Scientist: The target is signal recognition particle 9 kDa protein from Nyssorhynchus, possibly one domain of it: MVFVKSWEDFEIAAENMYMANPCQCRFTMKYTHARGAVVLKLTDNSKCVQYKTEVLSELKRIEKFSGNLIQMMASRE

The starting binder is an antibody Fv: VH: QVQLVQSGAEVKKPGASVKVSCKAFGYNFRNYGIHWVRQAPGQGLEWVGWISNNVDKTNYAQKFQGRVTMTRDTSISTAYMELSRLRSDDTAVYYCARIRGFRDALAIWGQGTMVTVSS VL: DIQMTQSPSSVSASVGDRVTIACRASESIDSDLNWYQQRPGKAPQLLIYAAKRLQSGVPSRFSGSGSGTDFTLTINSLQPEDFATYYCQQSDDYPFTFGGGTKLEIK

Predicted starting complex, target first:
Amino acid sequence: MVFVKSWEDFEIAAENMYMANPCQCRFTMKYTHARGAVVLKLTDNSKCVQYKTEVLSELKRIEKFSGNLIQMMASRE
Amino acid sequence: QVQLVQSGAEVKKPGASVKVSCKAFGYNFRNYGIHWVRQAPGQGLEWVGWISNNVDKTNYAQKFQGRVTMTRDTSISTAYMELSRLRSDDTAVYYCARIRGFRDALAIWGQGTMVTVSS
Amino acid sequence: DIQMTQSPSSVSASVGDRVTIACRASESIDSDLNWYQQRPGKAPQLLIYAAKRLQSGVPSRFSGSGSGTDFTLTINSLQPEDFATYYCQQSDDYPFTFGGGTKLEIK
Repeated sequence: MVFVKSWEDFEIAAENMYMANPCQCRFTMKYTHARGAVVLKLTDNSKCVQYKTEVLSELKRIEKFSGNLIQMMASRE
Repeated sequence: QVQLVQSGAEVKKPGASVKVSCKAFGYNFRNYGIHWVRQAPGQGLEWVGWISNNVDKTNYAQKFQGRVTMTRDTSISTAYMELSRLRSDDTAVYYCARIRGFRDALAIWGQGTMVTVSS
Repeated sequence: DIQMTQSPSSVSASVGDRVTIACRASESIDSDLNWYQQRPGKAPQLLIYAAKRLQSGVPSRFSGSGSGTDFTLTINSLQPEDFATYYCQQSDDYPFTFGGGTKLEIK
């Protein structure tokens, strides 16, 4: 399990992982109210990339990314 | 290889309609929406609108609202743009394009379809 | 709608020169700024996405910078194939909008 330090690194790594193995990828986003943090995770059967942020101004770009990814993952065959 | 192939040039009179097709190759058509961009002769690029990869969600630039309809047929991996009530200032090359991936940058472009509107 | 103002409208340069092109958004678009190259008679081609990320297959002499409202495209050591028109474009919100273009001409 690897936490990346920047949003840009997460986004690039997540795209590379998804494009290499789209059928095996699972995405989760957790909000921890007590900590005021959002954790994003993309994993396949062998690798995992995570990003954590407590910065509220990042939420809009995170929601945009997450929506695009979920739409791609949920598309009909 | 990933590509978008568009229908051929069209010549139309004012008041008519035109329907341009855009066939996708080399990727799962269901995973990506299609954007449409036009360019009048000697002019810049102008976004016309977009149709999503899920059930018929669209977004059109304001100036085309009510005159443009974007559709798709996933069984033949083809997107369509229909523009009605044509005017001479609709003369342009019309491109279809697909986003790169997670960012909405337009990485894959069709070859363009010239639509000429003349009386 | 988010307006994209691109400058200059044209630039004349020689092979080997360094060229910069500016693009400004009417409101913050974070890093959702893309650059396209269009050769005469051809479809546009994506050069840079997310303000500074190089599209696959694009030569490293192209670079982008900026965030928020002010962005630049830089071409280091201009080559003959780089004489084209360049467009910036925001993809932060619909409708997507383009700058007016910068025609790069051989001196």

How does it sit?

Colleague: All structures and binding effects here are computed and would need confirming by experiment. H: and L: mark the binder's heavy and light chains, each numbered sequentially; unprefixed residues are the target's.

The site is largely helical. In CDR-H3, H:F102 nestles against A14, E15, Y18, F65, L69 and M72. Around it, H:R100 pairs with E15, H:R103 and L:R53 with E11, and L:D32 with K64. CDR-H1 and CDR-H2 reach Q71, M72 and S75.

Scientist: Does H:F102L with L:S91D strengthen binding?

Colleague: Yes, predicted binding strengthens, making this the running best. Leucine gives up A14 and Y18 but keeps the hydrophobic patch of F65, L69 and M72. In CDR-L3, L:D91 retains serine's backbone hydrogen bond to K64 and brings negative charge near that lysine. Either fit or charge could be helping.

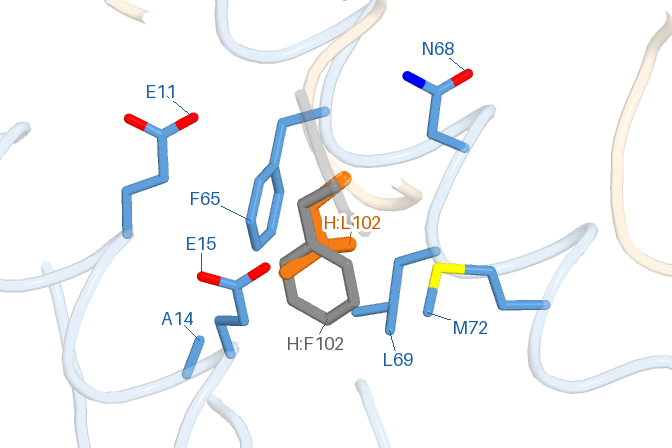
H:F102L near F65, L69 and M72, with the old side chain gray, the new orange and target residues blue. The close-ups each come from a single predicted structure, whose polar contacts are dashed; only those that persist from model to model count as bonds in the text.

Scientist: How do H:R30T and H:L102F affect the thermodynamic favourability of binding?

Colleague: It goes down in the prediction. In CDR-H1, threonine loses H:R30's backbone hydrogen bond to Q71. Phenylalanine spreads onto A14, Y18 and M19 but lacks leucine's backbone bond to N68. Broader packing apparently doesn't repay those losses.

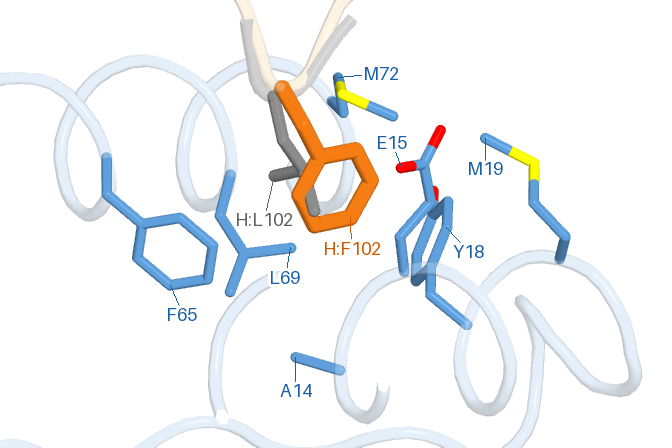
H:L102F among A14, Y18, M19 and F65.

Scientist: I'm considering ordering H:N31E with H:D104G. Is it better or worse than the running best?

Colleague: Far worse; predicted binding drops sharply, and no reliable pose emerges. Beforehand, H:N31 bonds to Q71's backbone and touches M72, while H:D104 in CDR-H3 pairs with K64 and hydrogen-bonds to N68. Glycine removes that carboxylate and may loosen the loop.

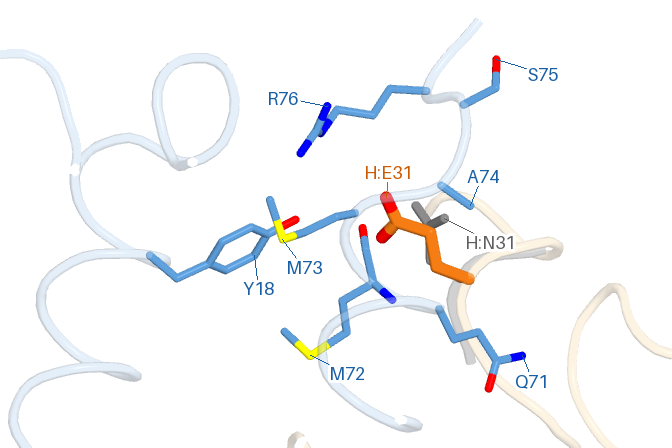
H:N31E near Q71, M72 and S75, with the mutant laid onto the earlier design's pose.

Scientist: If H:N31R, H:Y32H and H:N54S go in, is the complex more or less stable?

Colleague: Less stable, as modelled. Arginine trades asparagine's bond to Q71 for glancing contacts, and H:S54 in CDR-H2 no longer rests on Q71. H:H32 still meets M72, and H:R30 gains a backbone bond to S75. The looser hold on Q71 may be the cost.

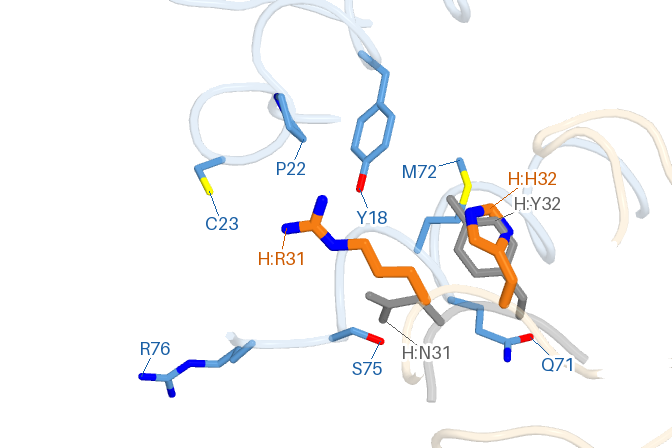
H:N31R and H:Y32H near Y18, Q71, M72 and S75.

Scientist: Real talk, are H:N31R, H:D56G, H:L102F and L:D91S bad news?

Colleague: Yes, predicted binding suffers. This undoes both accepted mutations and replaces the asparagine that bonds to Q71; H:D56 has no lasting contact to lose. The mutant's placement is too uncertain for new contacts to explain the drop.

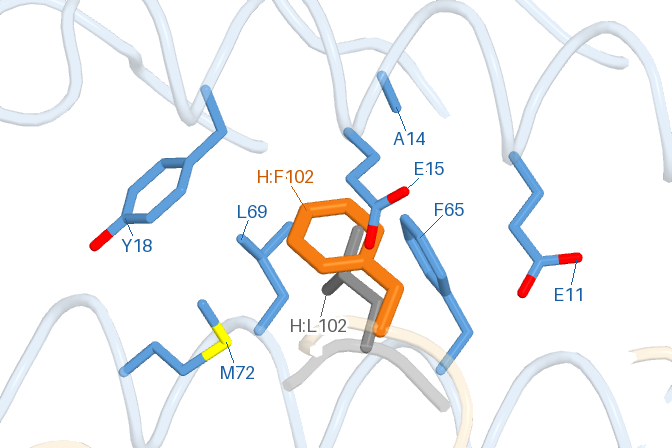
H:L102F with E15, F65, L69 and M72.

Scientist: Do H:Y32M, H:S52Y, H:G101T and H:D104H strengthen binding?

Colleague: No, computed binding gets weaker. H:Y52 gains packing against Q71, and H:T101 against E15 and M19. But H:G101's backbone bond to N68 goes, as do H:D104's links to K64 and N68, and H:M32 only grazes M72. The added bulk seems a poor substitute for those polar interactions.

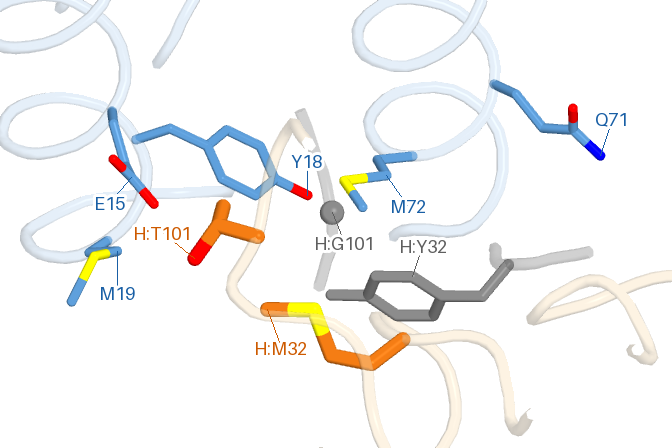
H:G101T and H:Y32M near E15, M19 and M72.

Scientist: What do H:R103G and L:D92F do to the favourability of binding?

Colleague: It falls steeply in the prediction. In the running best, H:R103 forms a salt bridge with E11, and L:D92 with K60. Neither replacement is charged, so lost pairing is a likely cause, though there is no dependable pose to inspect.

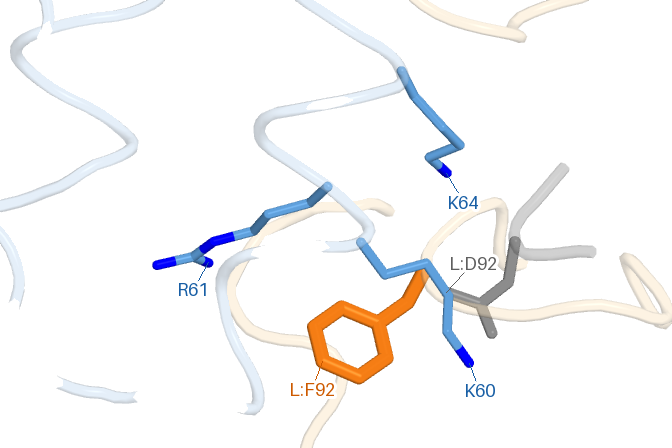
L:D92F beside K60, R61 and K64.

Scientist: Suppose I order H:N31S, H:I99R, L:S31D and L:D93E together. Better or worse?

Colleague: Better; predicted binding improves, and this becomes the running best. Where H:I99 in CDR-H3 merely brushes N68, arginine lies against it and hydrogen-bonds to N68 and Q71. A long hydrogen-bond donor plausibly suits those amides. Elsewhere, L:D91 gains a salt bridge with K64. H:S31 only skims M72 and S75, and neither mutated light-chain position holds a contact before or after, but individual contributions aren't separable.

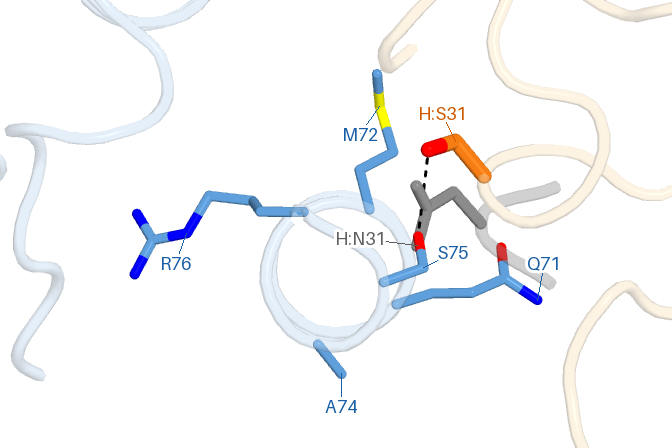
H:N31S near Q71, M72 and S75.

Scientist: With H:S31N, H:R99H, H:L102F and L:D91S, would the complex be more or less stable?

Colleague: Much less stable, by prediction. Histidine loses arginine's hold on N68 and Q71, perhaps for lack of reach, and L:S91 cannot form the salt bridge to K64. Phenylalanine again covers more surface without the backbone bond to N68, while H:N31 makes only faint contact.

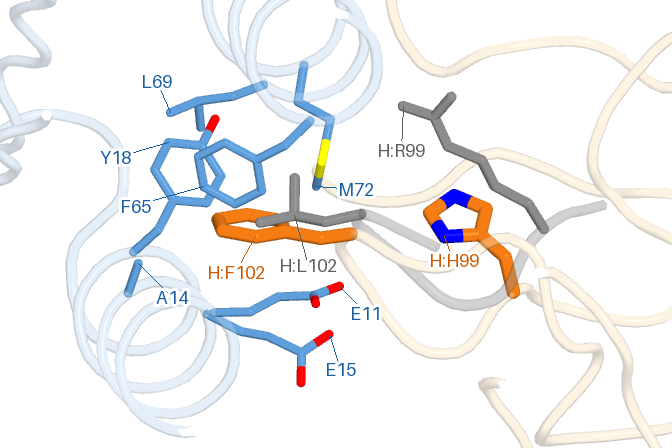
H:L102F and H:R99H with E15, F65, L69 and M72.

Scientist: Frankly, are H:N54L and H:D56G bad news?

Colleague: No, good news: predicted binding rises, and both join the running best. H:N54 has no stable contact at this stage, whereas leucine settles against Q71 and S75, suggesting that even polar residues offer useful packing surface. Position H:56 stays out of contact. H:S31 gains packing on M72, although H:R99 loses a hydrogen bond to N68 and L:D91 its salt bridge.

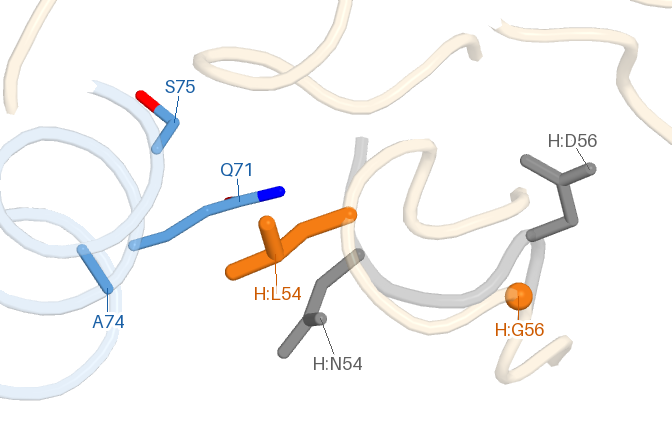
H:N54L and H:D56G near Q71, A74 and S75.

Scientist: Does H:S31Y with H:L54I strengthen binding?

Colleague: No, modelled binding gets far weaker. Tyrosine lies against S75 and R76, giving up serine's packing on M72 and hydrogen bond to S75. Isoleucine keeps S75 but loses Q71. The ring may be too large, or isoleucine's earlier branching may fit poorly.

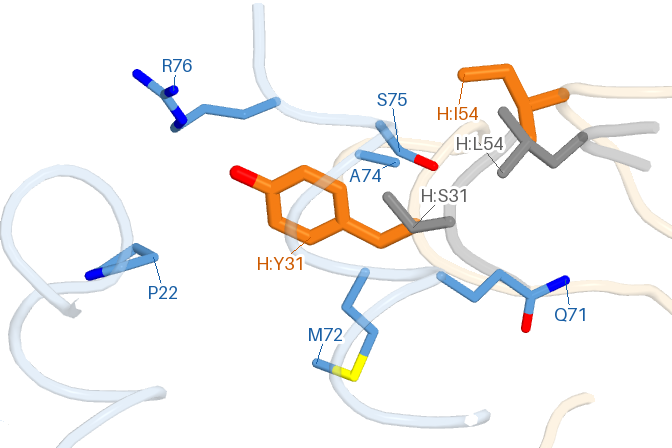
H:S31Y and H:L54I near Q71, M72, S75 and R76.

Scientist: How does favourability respond to H:S52T, H:G101Y and L:D91W?

Colleague: It is predicted to go down a long way. Tyrosine reaches E15, Y18, M19 and M72, where glycine makes little contact, while H:T52 and L:W91 keep their predecessors' contacts. Yet H:L54 leaves Q71, and H:R99 loses bonds to N68 and Q71. The bulk may push these residues out of place.

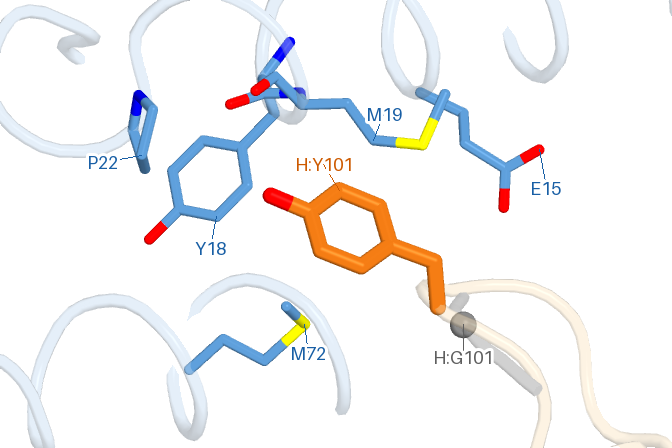
H:G101Y among E15, Y18, M19 and M72.

Scientist: Would H:S31A, H:V55N and L:Y94R make a better or worse mutant to order?

Colleague: Better; expected binding improves, so this is the new running best. Alanine keeps M72 and gives up serine's bond to S75. Nearby, H:N28 now bonds to S75, H:R30's backbone bonds to Q71, and H:L54 reaches A74. A small side chain may let the neighbours settle. The other mutated positions have no persistent contact before or after, but could act indirectly.

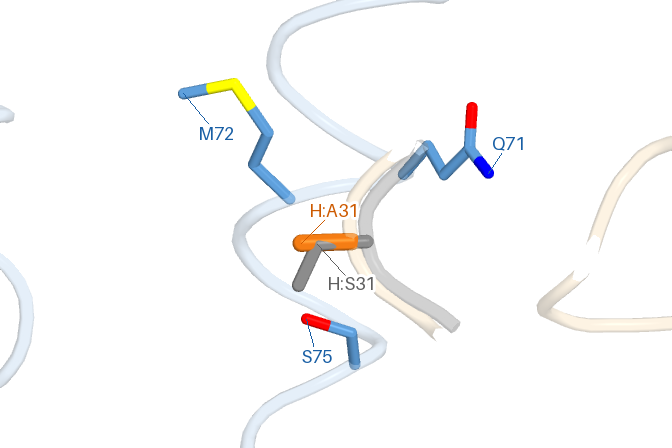
H:S31A beside Q71, M72 and S75.

Scientist: If H:A31Q and L:R53H go in, is the complex more or less stable?

Colleague: Far less stable, as computed. In CDR-L2, L:R53 forms salt bridges with E8 and E11 and leans on I12; the shorter, mostly neutral histidine engages only E8. Glutamine adds a bond to M72's backbone, but H:N28 and H:R30 lose their hydrogen bonds. Either change could be costly.

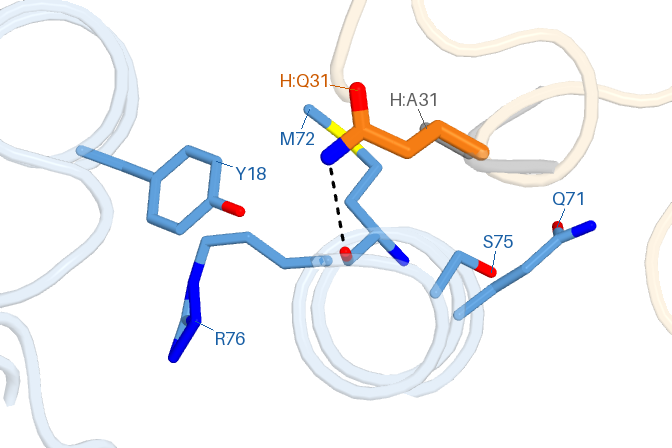
H:A31Q near Q71, M72 and S75.

Scientist: Straight answer, are H:L102H and H:D104T bad news?

Colleague: Yes, predicted binding suffers badly. Histidine hydrogen-bonds to E11 and E15 but abandons leucine's contacts with L69 and M72, probably leaving the hydrophobic patch poorly covered. Threonine hardly reaches N68, losing aspartate's hydrogen bond, and H:R30 lets go of Q71 and S75.

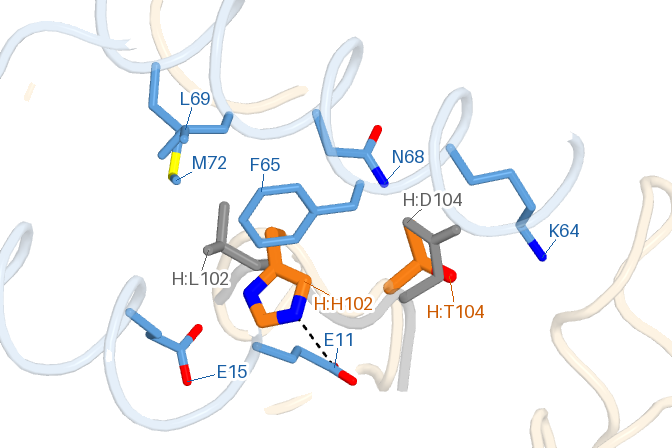
H:L102H and H:D104T with E11, E15, N68 and L69.

Scientist: Do H:A31F, H:L102F, L:R53Y and L:D91Y strengthen binding?

Colleague: No, it is predicted to get much weaker. Rings replace the compact residues on M72, the arginine pairing with E8 and E11, and the aspartate by K64. Crowding and lost charge are plausible causes, but without a trustworthy pose the contacts cannot say.

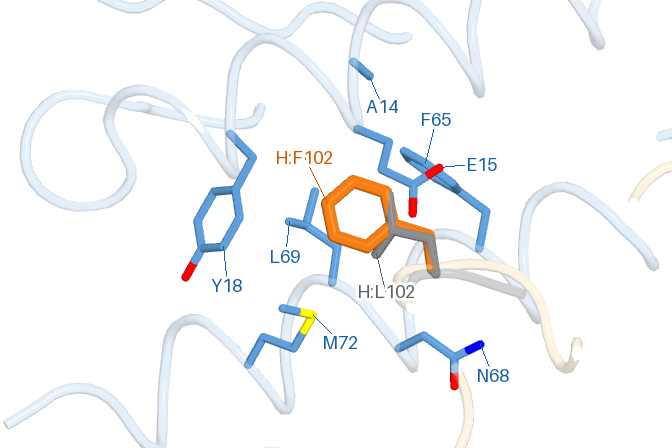
H:L102F near F65, N68, L69 and M72.

Scientist: How is favourability affected by H:Y32I, H:G33L, L:R53Y and L:D92E?

Colleague: It drops greatly in the prediction. L:Y53 keeps I12 and bonds to D9, but forfeits the salt bridges to E8 and E11. L:E92, despite keeping its charge, loses the K60 bridge and the backbone bond to K64, so geometry may matter too. H:I32 retains little of tyrosine's contact with M72, and H:L33, like glycine, scarcely meets Q71.

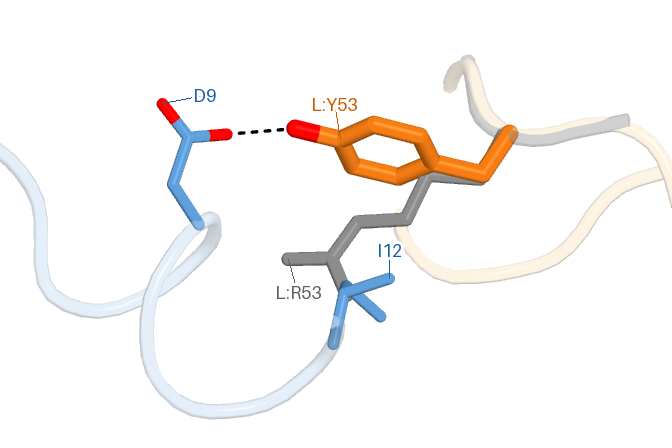
L:R53Y near D9 and I12, with the old binder laid onto the new pose.

Scientist: Which design is best overall?

Colleague: The one carrying H:N31A, H:N54L, H:V55N, H:D56G, H:I99R, H:F102L, L:S31D, L:S91D, L:D93E and L:Y94R. It is predicted to bind far better than the start, with a confidently modelled interface: VH: QVQLVQSGAEVKKPGASVKVSCKAFGYNFRAYGIHWVRQAPGQGLEWVGWISNLNGKTNYAQKFQGRVTMTRDTSISTAYMELSRLRSDDTAVYYCARRRGLRDALAIWGQGTMVTVSS VL: DIQMTQSPSSVSASVGDRVTIACRASESIDDDLNWYQQRPGKAPQLLIYAAKRLQSGVPSRFSGSGSGTDFTLTINSLQPEDFATYYCQQDDERPFTFGGGTKLEIK

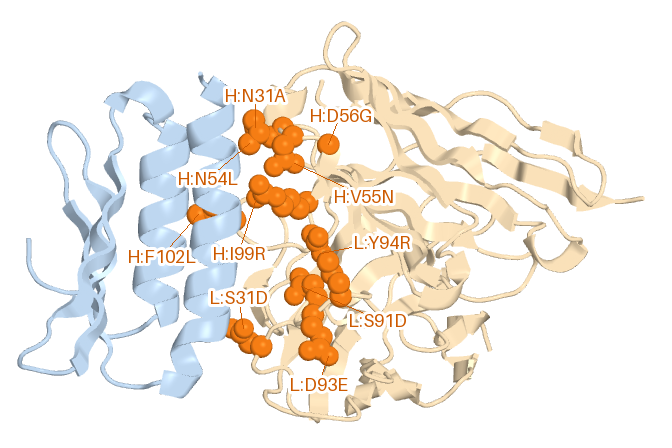
The whole final complex, with the target pale blue, the binder pale orange and side chains that differ from the start as orange spheres.

Scientist: So what does this target want from a binder?

Colleague: Every mutant combines changes, so single-position preferences are inferences. The predictions favour a compact hydrophobic centre, with leucine at H:102 on F65, L69 and M72. Beside it, they favour H:R99 and H:D104 hydrogen-bonding to N68, and glycine at H:101. Toward the end of that helix, they prefer a small residue at H:31 and tyrosine at H:32 against M72, with leucine at H:54 across Q71, A74 and S75.

Around that centre, they favour matched charges: H:R100, H:R103 and L:R53 facing the acidic stretch of E8, E11 and E15, and L:D32, L:D91, L:D92 and L:E93 facing K60 and K64.

They disfavour phenylalanine or histidine at H:102, bulk at H:31 or H:101, and replacing the charged partners. Even isoleucine at H:54 and glutamate at L:92 appear only in mutants with much weaker predicted binding. Above all, they argue against gaining contact at one position at the expense of the hydrogen bonds and salt bridges around it.